Reading an antibody interface with a DUF6686 family protein

The target is a DUF6686 family protein from Cytophagales, or possibly one domain of it: MSNSLQLIEQNDFAYSAQCQKTSHLQMSFGNVSLMMTPKEFSLLKKHVQDTLINIKDIRCPHCRDIFIKTSVTNMSFLFSYDELCHMHDIMVNTLTMLEVQSILDKKE

The starting binder is an antibody Fv, made of a heavy (VH) and a light (VL) variable domain: VH: QVQLVQSGAELKKPGSSVKVSCKASGYDFILSFINWVKQAPGQGLEWIGRIAPLTRSIHYNQDFKDKATLTVDKSTNTAYMELSSLRSEDTAVYYCARQLFRILFDWGQGTLVTVSS VL: DIQMTQSPSTLSASVGDRVTITCKASENINNFLSWYQQKPGKAPKLLIYGASTLKTGVPSRFSGSGSGTDFTLTISSLQPDDFATYYCGQGKKLPWTFGQGTKVEVK

Numbering runs sequentially along each chain. Binder residues carry the label VH or VL, and unlabelled residues belong to the target. All structures and binding outcomes here are computational estimates, and none has been measured.

The site is mostly helical. One part includes K45, Q49, L52 and I53. Another runs from C85 to L104, mixing polar residues (H88, D89, N93, T96, E99) with hydrophobic ones (V92, M97, V100, I103, L104), and a strand contributes I8 and E9. CDR-H1 and CDR-H2 cover the region around Q49 and D89. CDR-H3 lies along N93 to V100 and reaches the strand, while VL meets V100 and L104. Each design is made from, and compared with, the best sequence so far, called the parent sequence.

The first edit is VH I30Q, in CDR-H1, where the isoleucine packs against Q49. The design ranks far lower than the parent sequence and has no reliable bound model. Although Q49 is polar, its methylene groups offer a surface for packing, and a hydrophobic side chain probably uses that surface better than a second glutamine does.

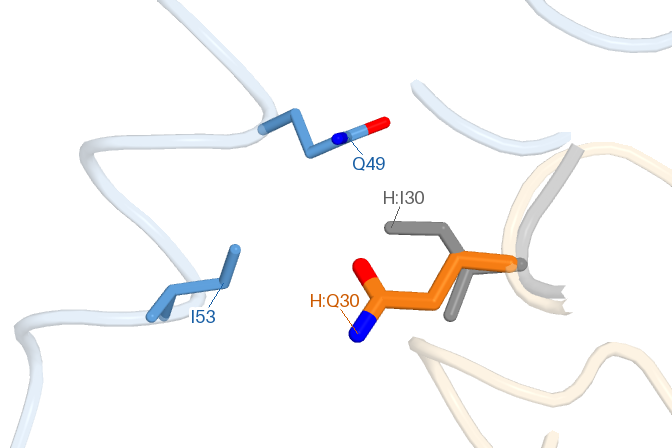
VH I30Q beside Q49 and I53, with the old side chain in gray, the new one in orange and target residues in blue. These views use one predicted model apiece and draw its polar contacts as dashes; the text counts only contacts that most of the models share.

VH S57Y, in CDR-H2, replaces a serine that hydrogen bonds to D89. The modelled interface deteriorates sharply, and the Fv cannot be placed with confidence. Tyrosine also has a hydroxyl, but holds it much farther from the backbone, so it likely overshoots the carboxylate and crowds its surroundings.

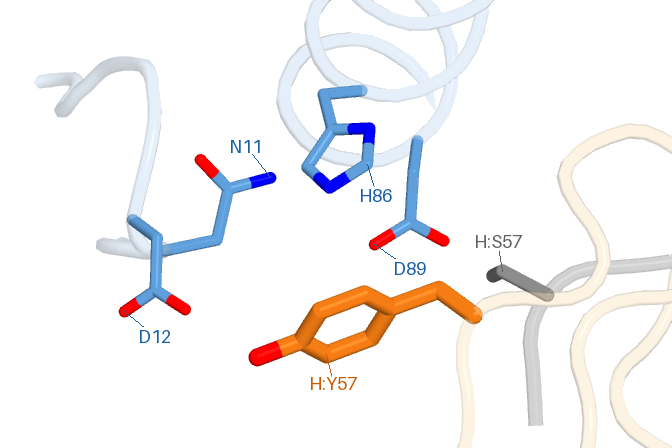
VH S57Y with N11, D12, H86 and D89.

Back in CDR-H1, VH S32V changes a serine that only grazes V92. This design scores far below the parent sequence, with no dependable binding geometry. So faint a contact does not explain the loss, though a branched side chain might disturb the loop's shape.

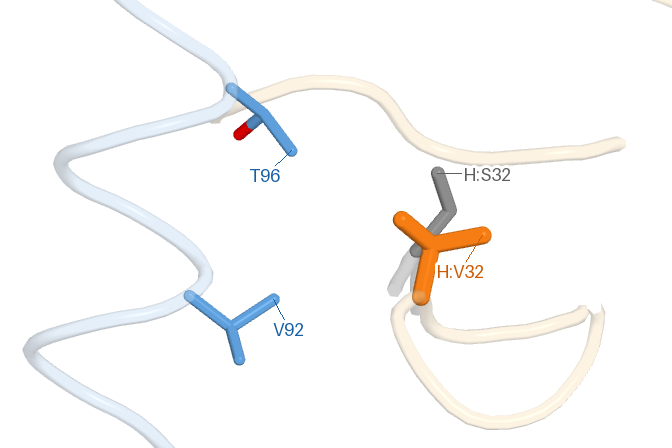
VH S32V near V92 and T96.

VH T55I alters a CDR-H2 threonine that rests against C85, H88 and D89 and hydrogen bonds to D89. The design is predicted to bind much more weakly, and its placement is uncertain. Isoleucine keeps threonine's branching but is larger and lacks the hydroxyl, which would leave a charged group facing hydrocarbon.

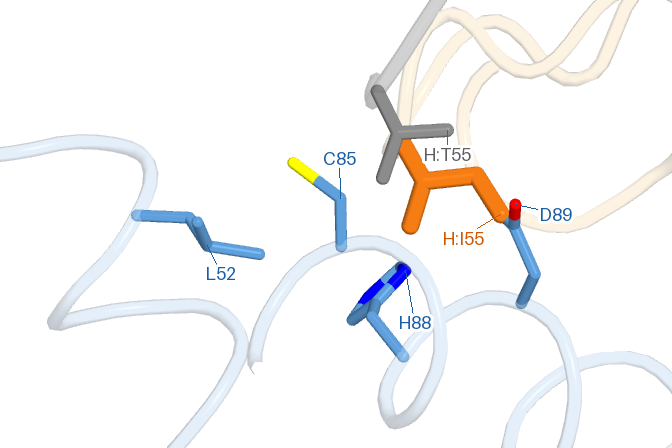
VH T55I laid onto the parent sequence's pose, with L52, C85, H88 and D89.

In CDR-H3, VH I103A shortens a side chain that packs against V100. The result ranks far lower, without a trustworthy model of the complex. Alanine's methyl probably cannot reach V100, and the missing bulk may also leave the loop less well supported.

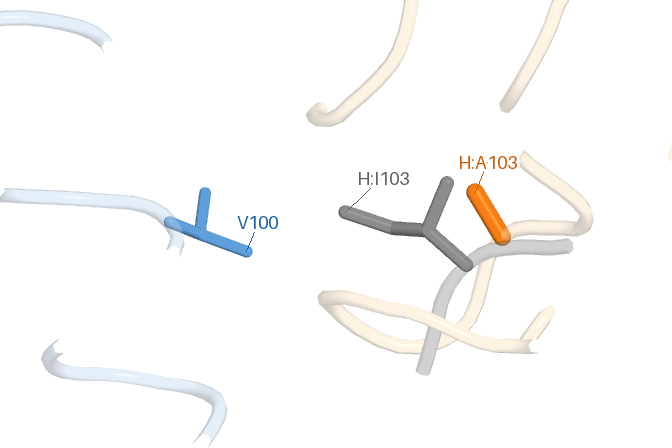
VH I103A laid onto the parent sequence's pose, with V100.

VH L100N, also in CDR-H3, replaces a leucine lying across T96, E99 and V100. It scores far below the parent sequence and settles into no convincing pose. Asparagine is close to leucine in shape, so polarity is the likely problem: burying an amide costs its hydrogen bonds to water, and a surface like that of V100 offers none in return.

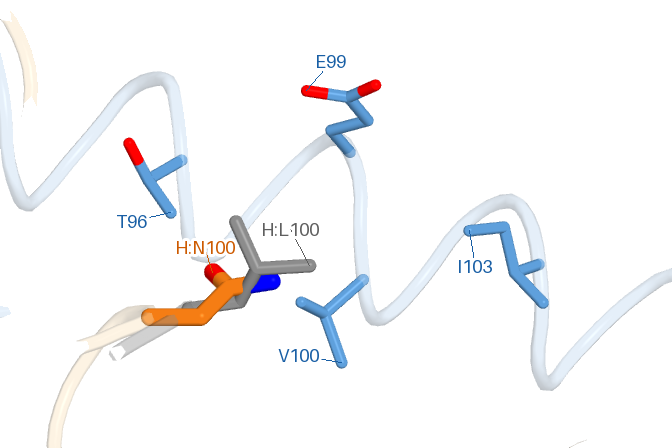
VH L100N with T96, E99, V100 and I103.

VH T55K puts a positive charge in place of the threonine that touches C85 and H88 and bonds to D89. Predicted binding is much weaker, and the bound arrangement is unresolved. A lysine near an aspartate suggests a salt bridge, but this side chain may be too long to make one from so close. The starting sequence is still the parent sequence.

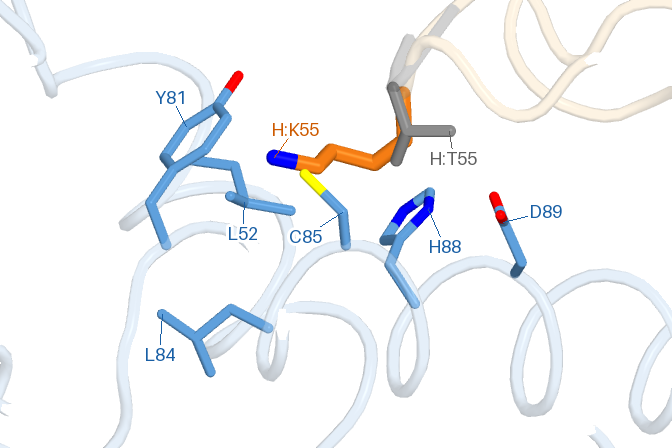
VH T55K laid onto the parent sequence's pose, with L52, Y81, L84, C85, H88 and D89.

VH I30F exchanges the isoleucine on Q49 for an aromatic ring. The modelled interface improves, and this design becomes the parent sequence. VH F30 keeps the Q49 contact and extends to I53, while neighbouring VH L31 now packs against V92, L95 and T96. Together with the glutamine result, this suggests that the position benefits from a broad nonpolar face, which may also help seat the rest of CDR-H1.

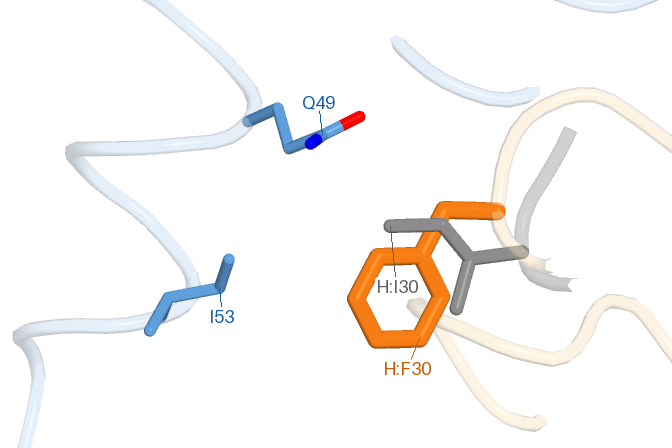
VH I30F with Q49 and I53.

VH F105W enlarges a CDR-H3 ring that, in the new parent sequence, contacts the target's V100 and I103. The design ranks about level, and the edit is not kept. Tryptophan touches the same residues, and elsewhere VH D28 forms a salt bridge with K45. There appears to be room for the larger ring, but little extra surface for it to cover.

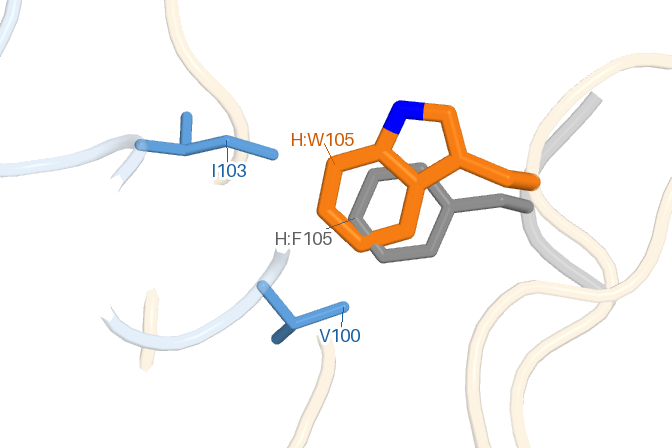
VH F105W with the target's V100 and I103.

VH F101Y adds a hydroxyl to a CDR-H3 phenylalanine that packs against I8, N93 and M97 and makes backbone hydrogen bonds with N93 and T96. Predicted binding is essentially unchanged, so phenylalanine stays. Tyrosine keeps those bonds and the packing on N93 and M97 but loses I8, and the bridge from VH D28 to K45 appears again. The ring seems to do much the same job with or without a hydroxyl.

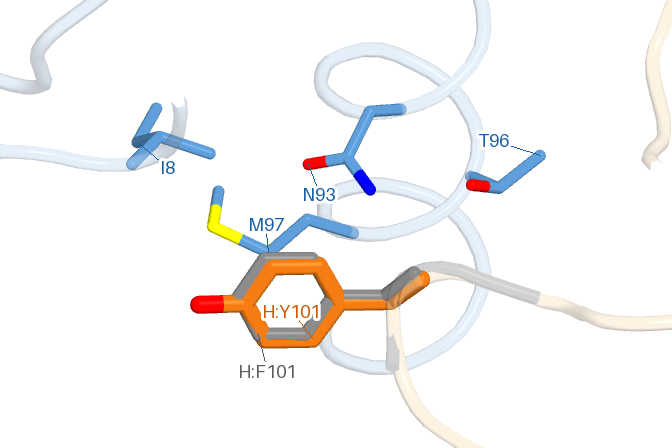
VH F101Y with I8, N93, T96 and M97.

VH L31D places an acid in CDR-H1 where leucine packs against V92, L95 and T96. It scores above the parent sequence and takes its place. VH D31 gives up that packing and forms a salt bridge with K45, while VH L54 loses touch with I53. The charge pair probably outweighs the lost contacts, perhaps because this position is exposed enough for aspartate to stay partly hydrated. The earlier bridge from VH D28 came with no net gain, so where the acid sits seems to matter.

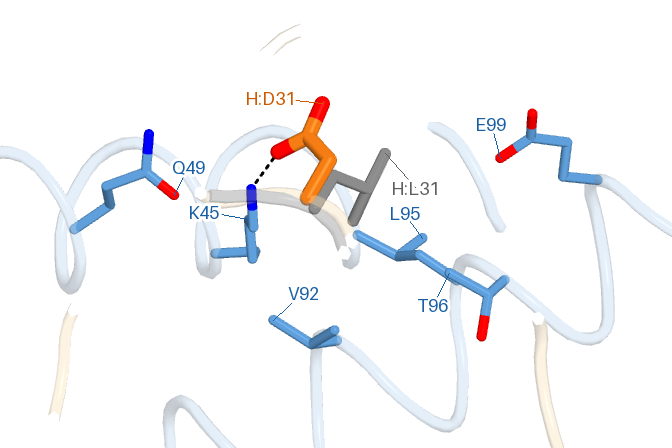
VH L31D with K45, Q49, V92, L95, T96 and E99.

VH T55S removes a methyl from the threonine that packs against C85, H88 and D89 and hydrogen bonds to D89. The design scores about the same as the parent sequence, which keeps threonine. Serine packs only against C85 but preserves the hydrogen bond, and VH D28 gains one to Q49. Set beside isoleucine and lysine, this points to a small side chain with a hydroxyl as the important feature.

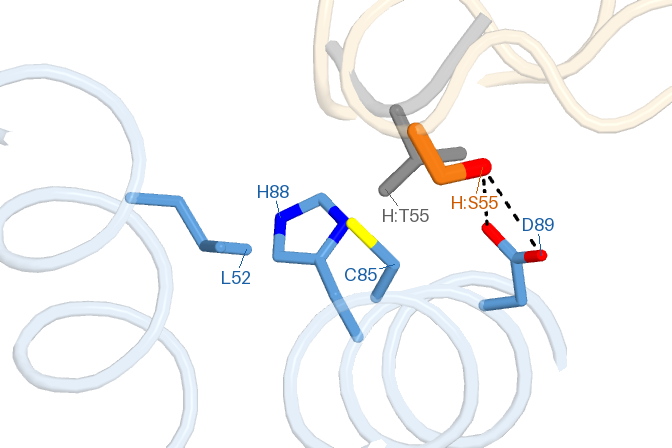
VH T55S with L52, C85, H88 and D89.

VH F101Y is now made with VH D31 present, the phenylalanine still touching I8, N93 and M97. The ranking hardly moves, and the edit is left behind. This time tyrosine retains all of that packing along with the backbone bonds to N93 and T96. Its hydroxyl finds no partner on the target, which may be why it adds nothing.

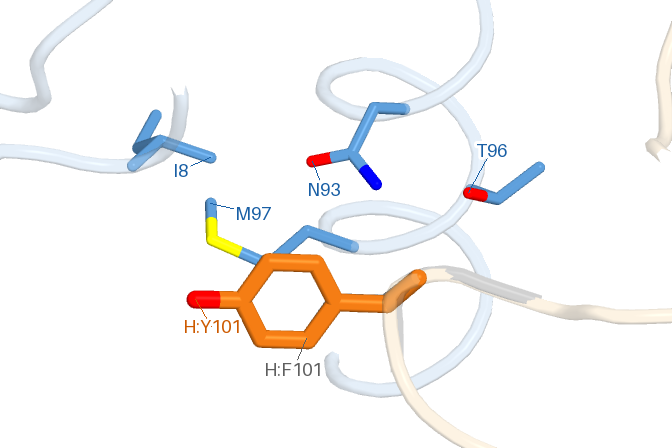
VH F101Y in the VH D31 background, with I8, N93, T96 and M97.

VH F30Y adds a hydroxyl to the ring lying on Q49 and I53. The modelled interface holds steady, and the parent sequence stands. Tyrosine contacts the same pair, which suggests that the flat face does the work and that a polar tip is tolerated.

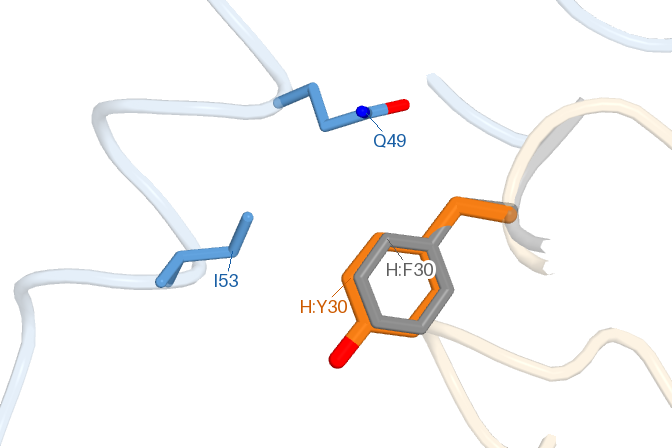
VH F30Y with Q49 and I53.

VH F101Q swaps the ring that sits against I8, N93 and M97 for a flexible amide. The design ranks lower and is set aside. The backbone bonds to N93 and T96 survive, but this residue now packs only against M97. VH I103 also loses V100, although VH F33 picks up N93. Since phenylalanine and tyrosine perform alike, an aromatic ring probably supplies packing that the backbone bonds cannot replace.

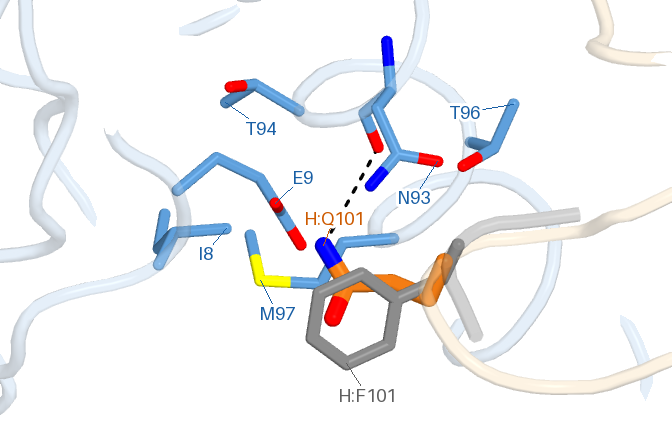
VH F101Q with I8, E9, N93, T94, T96 and M97.

VH L54Y changes a CDR-H2 leucine nestled among Q49, L52 and H88. It scores far below the parent sequence. Tyrosine touches Q49 and I53 but no longer L52 or H88. VH F30 loses I53, and VH F101 loses both its packing and its backbone bond with N93. The long ring likely fits poorly in leucine's niche and competes with VH F30, unsettling contacts as far away as CDR-H3.

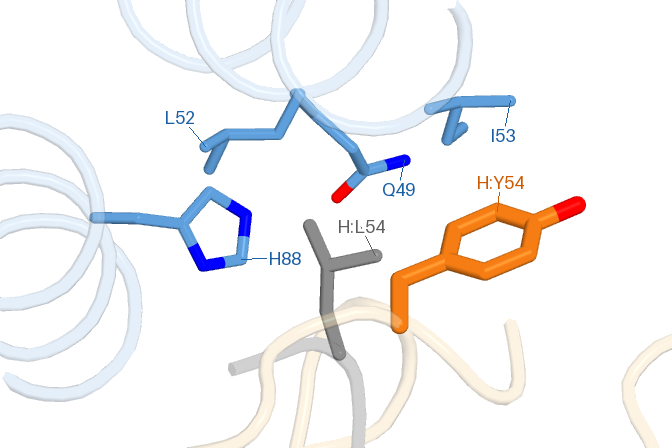
VH L54Y with Q49, L52, I53 and H88.

In CDR-L2, VL T53K replaces a threonine that packs against L104. The design is predicted to bind about as tightly as the parent sequence and is not adopted. Lysine also touches L104 and forms no salt bridge. At this edge of the site, its hydrocarbon stem can probably supply the contact while its charge stays in water.

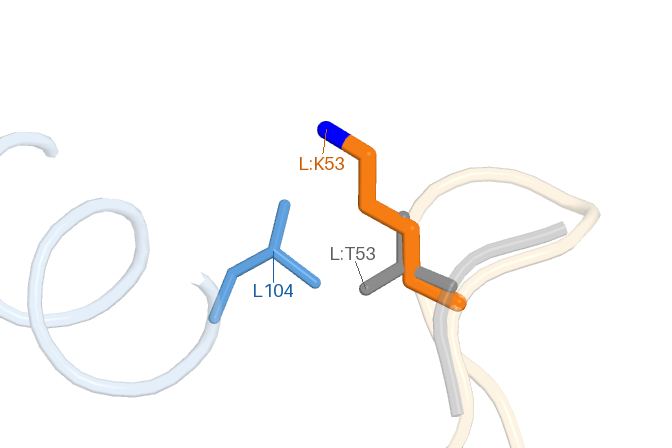
VL T53K with L104.

VH L100Y puts a ring in place of the leucine spanning T96, E99 and V100. The modelled interface deteriorates, so leucine remains. Tyrosine keeps these contacts and adds a hydrogen bond to E99, but VH F101 trades its packing on N93 for T96, and VH F33 gains N93. The extra bulk may shift the loop at a cost the new bond does not repay. With asparagine also disfavoured, a medium-sized aliphatic side chain seems the best match.

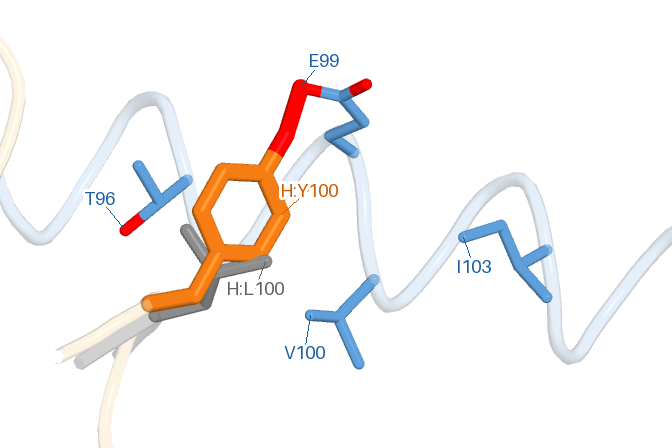
VH L100Y with T96, E99, V100 and I103.

The best design overall carries VH I30F/L31D. It ranks far higher than the starting sequence, and its interface is predicted with confidence.

Its sequence is: VH: QVQLVQSGAELKKPGSSVKVSCKASGYDFFDSFINWVKQAPGQGLEWIGRIAPLTRSIHYNQDFKDKATLTVDKSTNTAYMELSSLRSEDTAVYYCARQLFRILFDWGQGTLVTVSS VL: DIQMTQSPSTLSASVGDRVTITCKASENINNFLSWYQQKPGKAPKLLIYGASTLKTGVPSRFSGSGSGTDFTLTISSLQPDDFATYYCGQGKKLPWTFGQGTKVEVK

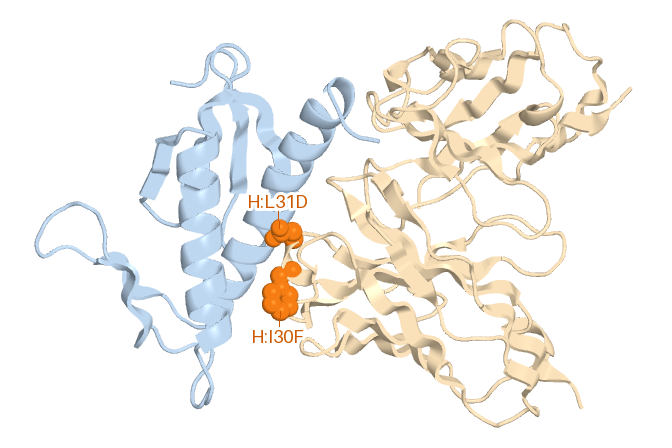
The whole final complex, with the target in pale blue, the binder in pale orange and the side chains that differ from the start as orange spheres.

For this target, the predictions favor an aromatic ring at VH 30 over Q49 and I53, and an aspartate at VH 31 facing K45. Around D89 they favor small hydroxyl side chains, threonine or serine at VH 55 and serine at VH 57, with leucine at VH 54 against L52 and H88. In CDR-H3 they favor leucine at VH 100 and isoleucine at VH 103 on V100, and phenylalanine or tyrosine at VH 101 against N93 and M97. Salt bridges from VH R98 to E99 and from VH R102 to E9 persist in the final model, though neither arginine is tested. VH 105 accepts either phenylalanine or tryptophan, and VL 53 either threonine or lysine.

The predictions disfavor larger side chains at VH 55 and VH 57, tyrosine at VH 54 or VH 100, and amides at VH 30, VH 100 or VH 101, as well as alanine at VH 103 and valine at VH 32. In these models, a new hydrogen bond or salt bridge does not by itself make a design better, so each should be weighed against the fit of the surrounding loops.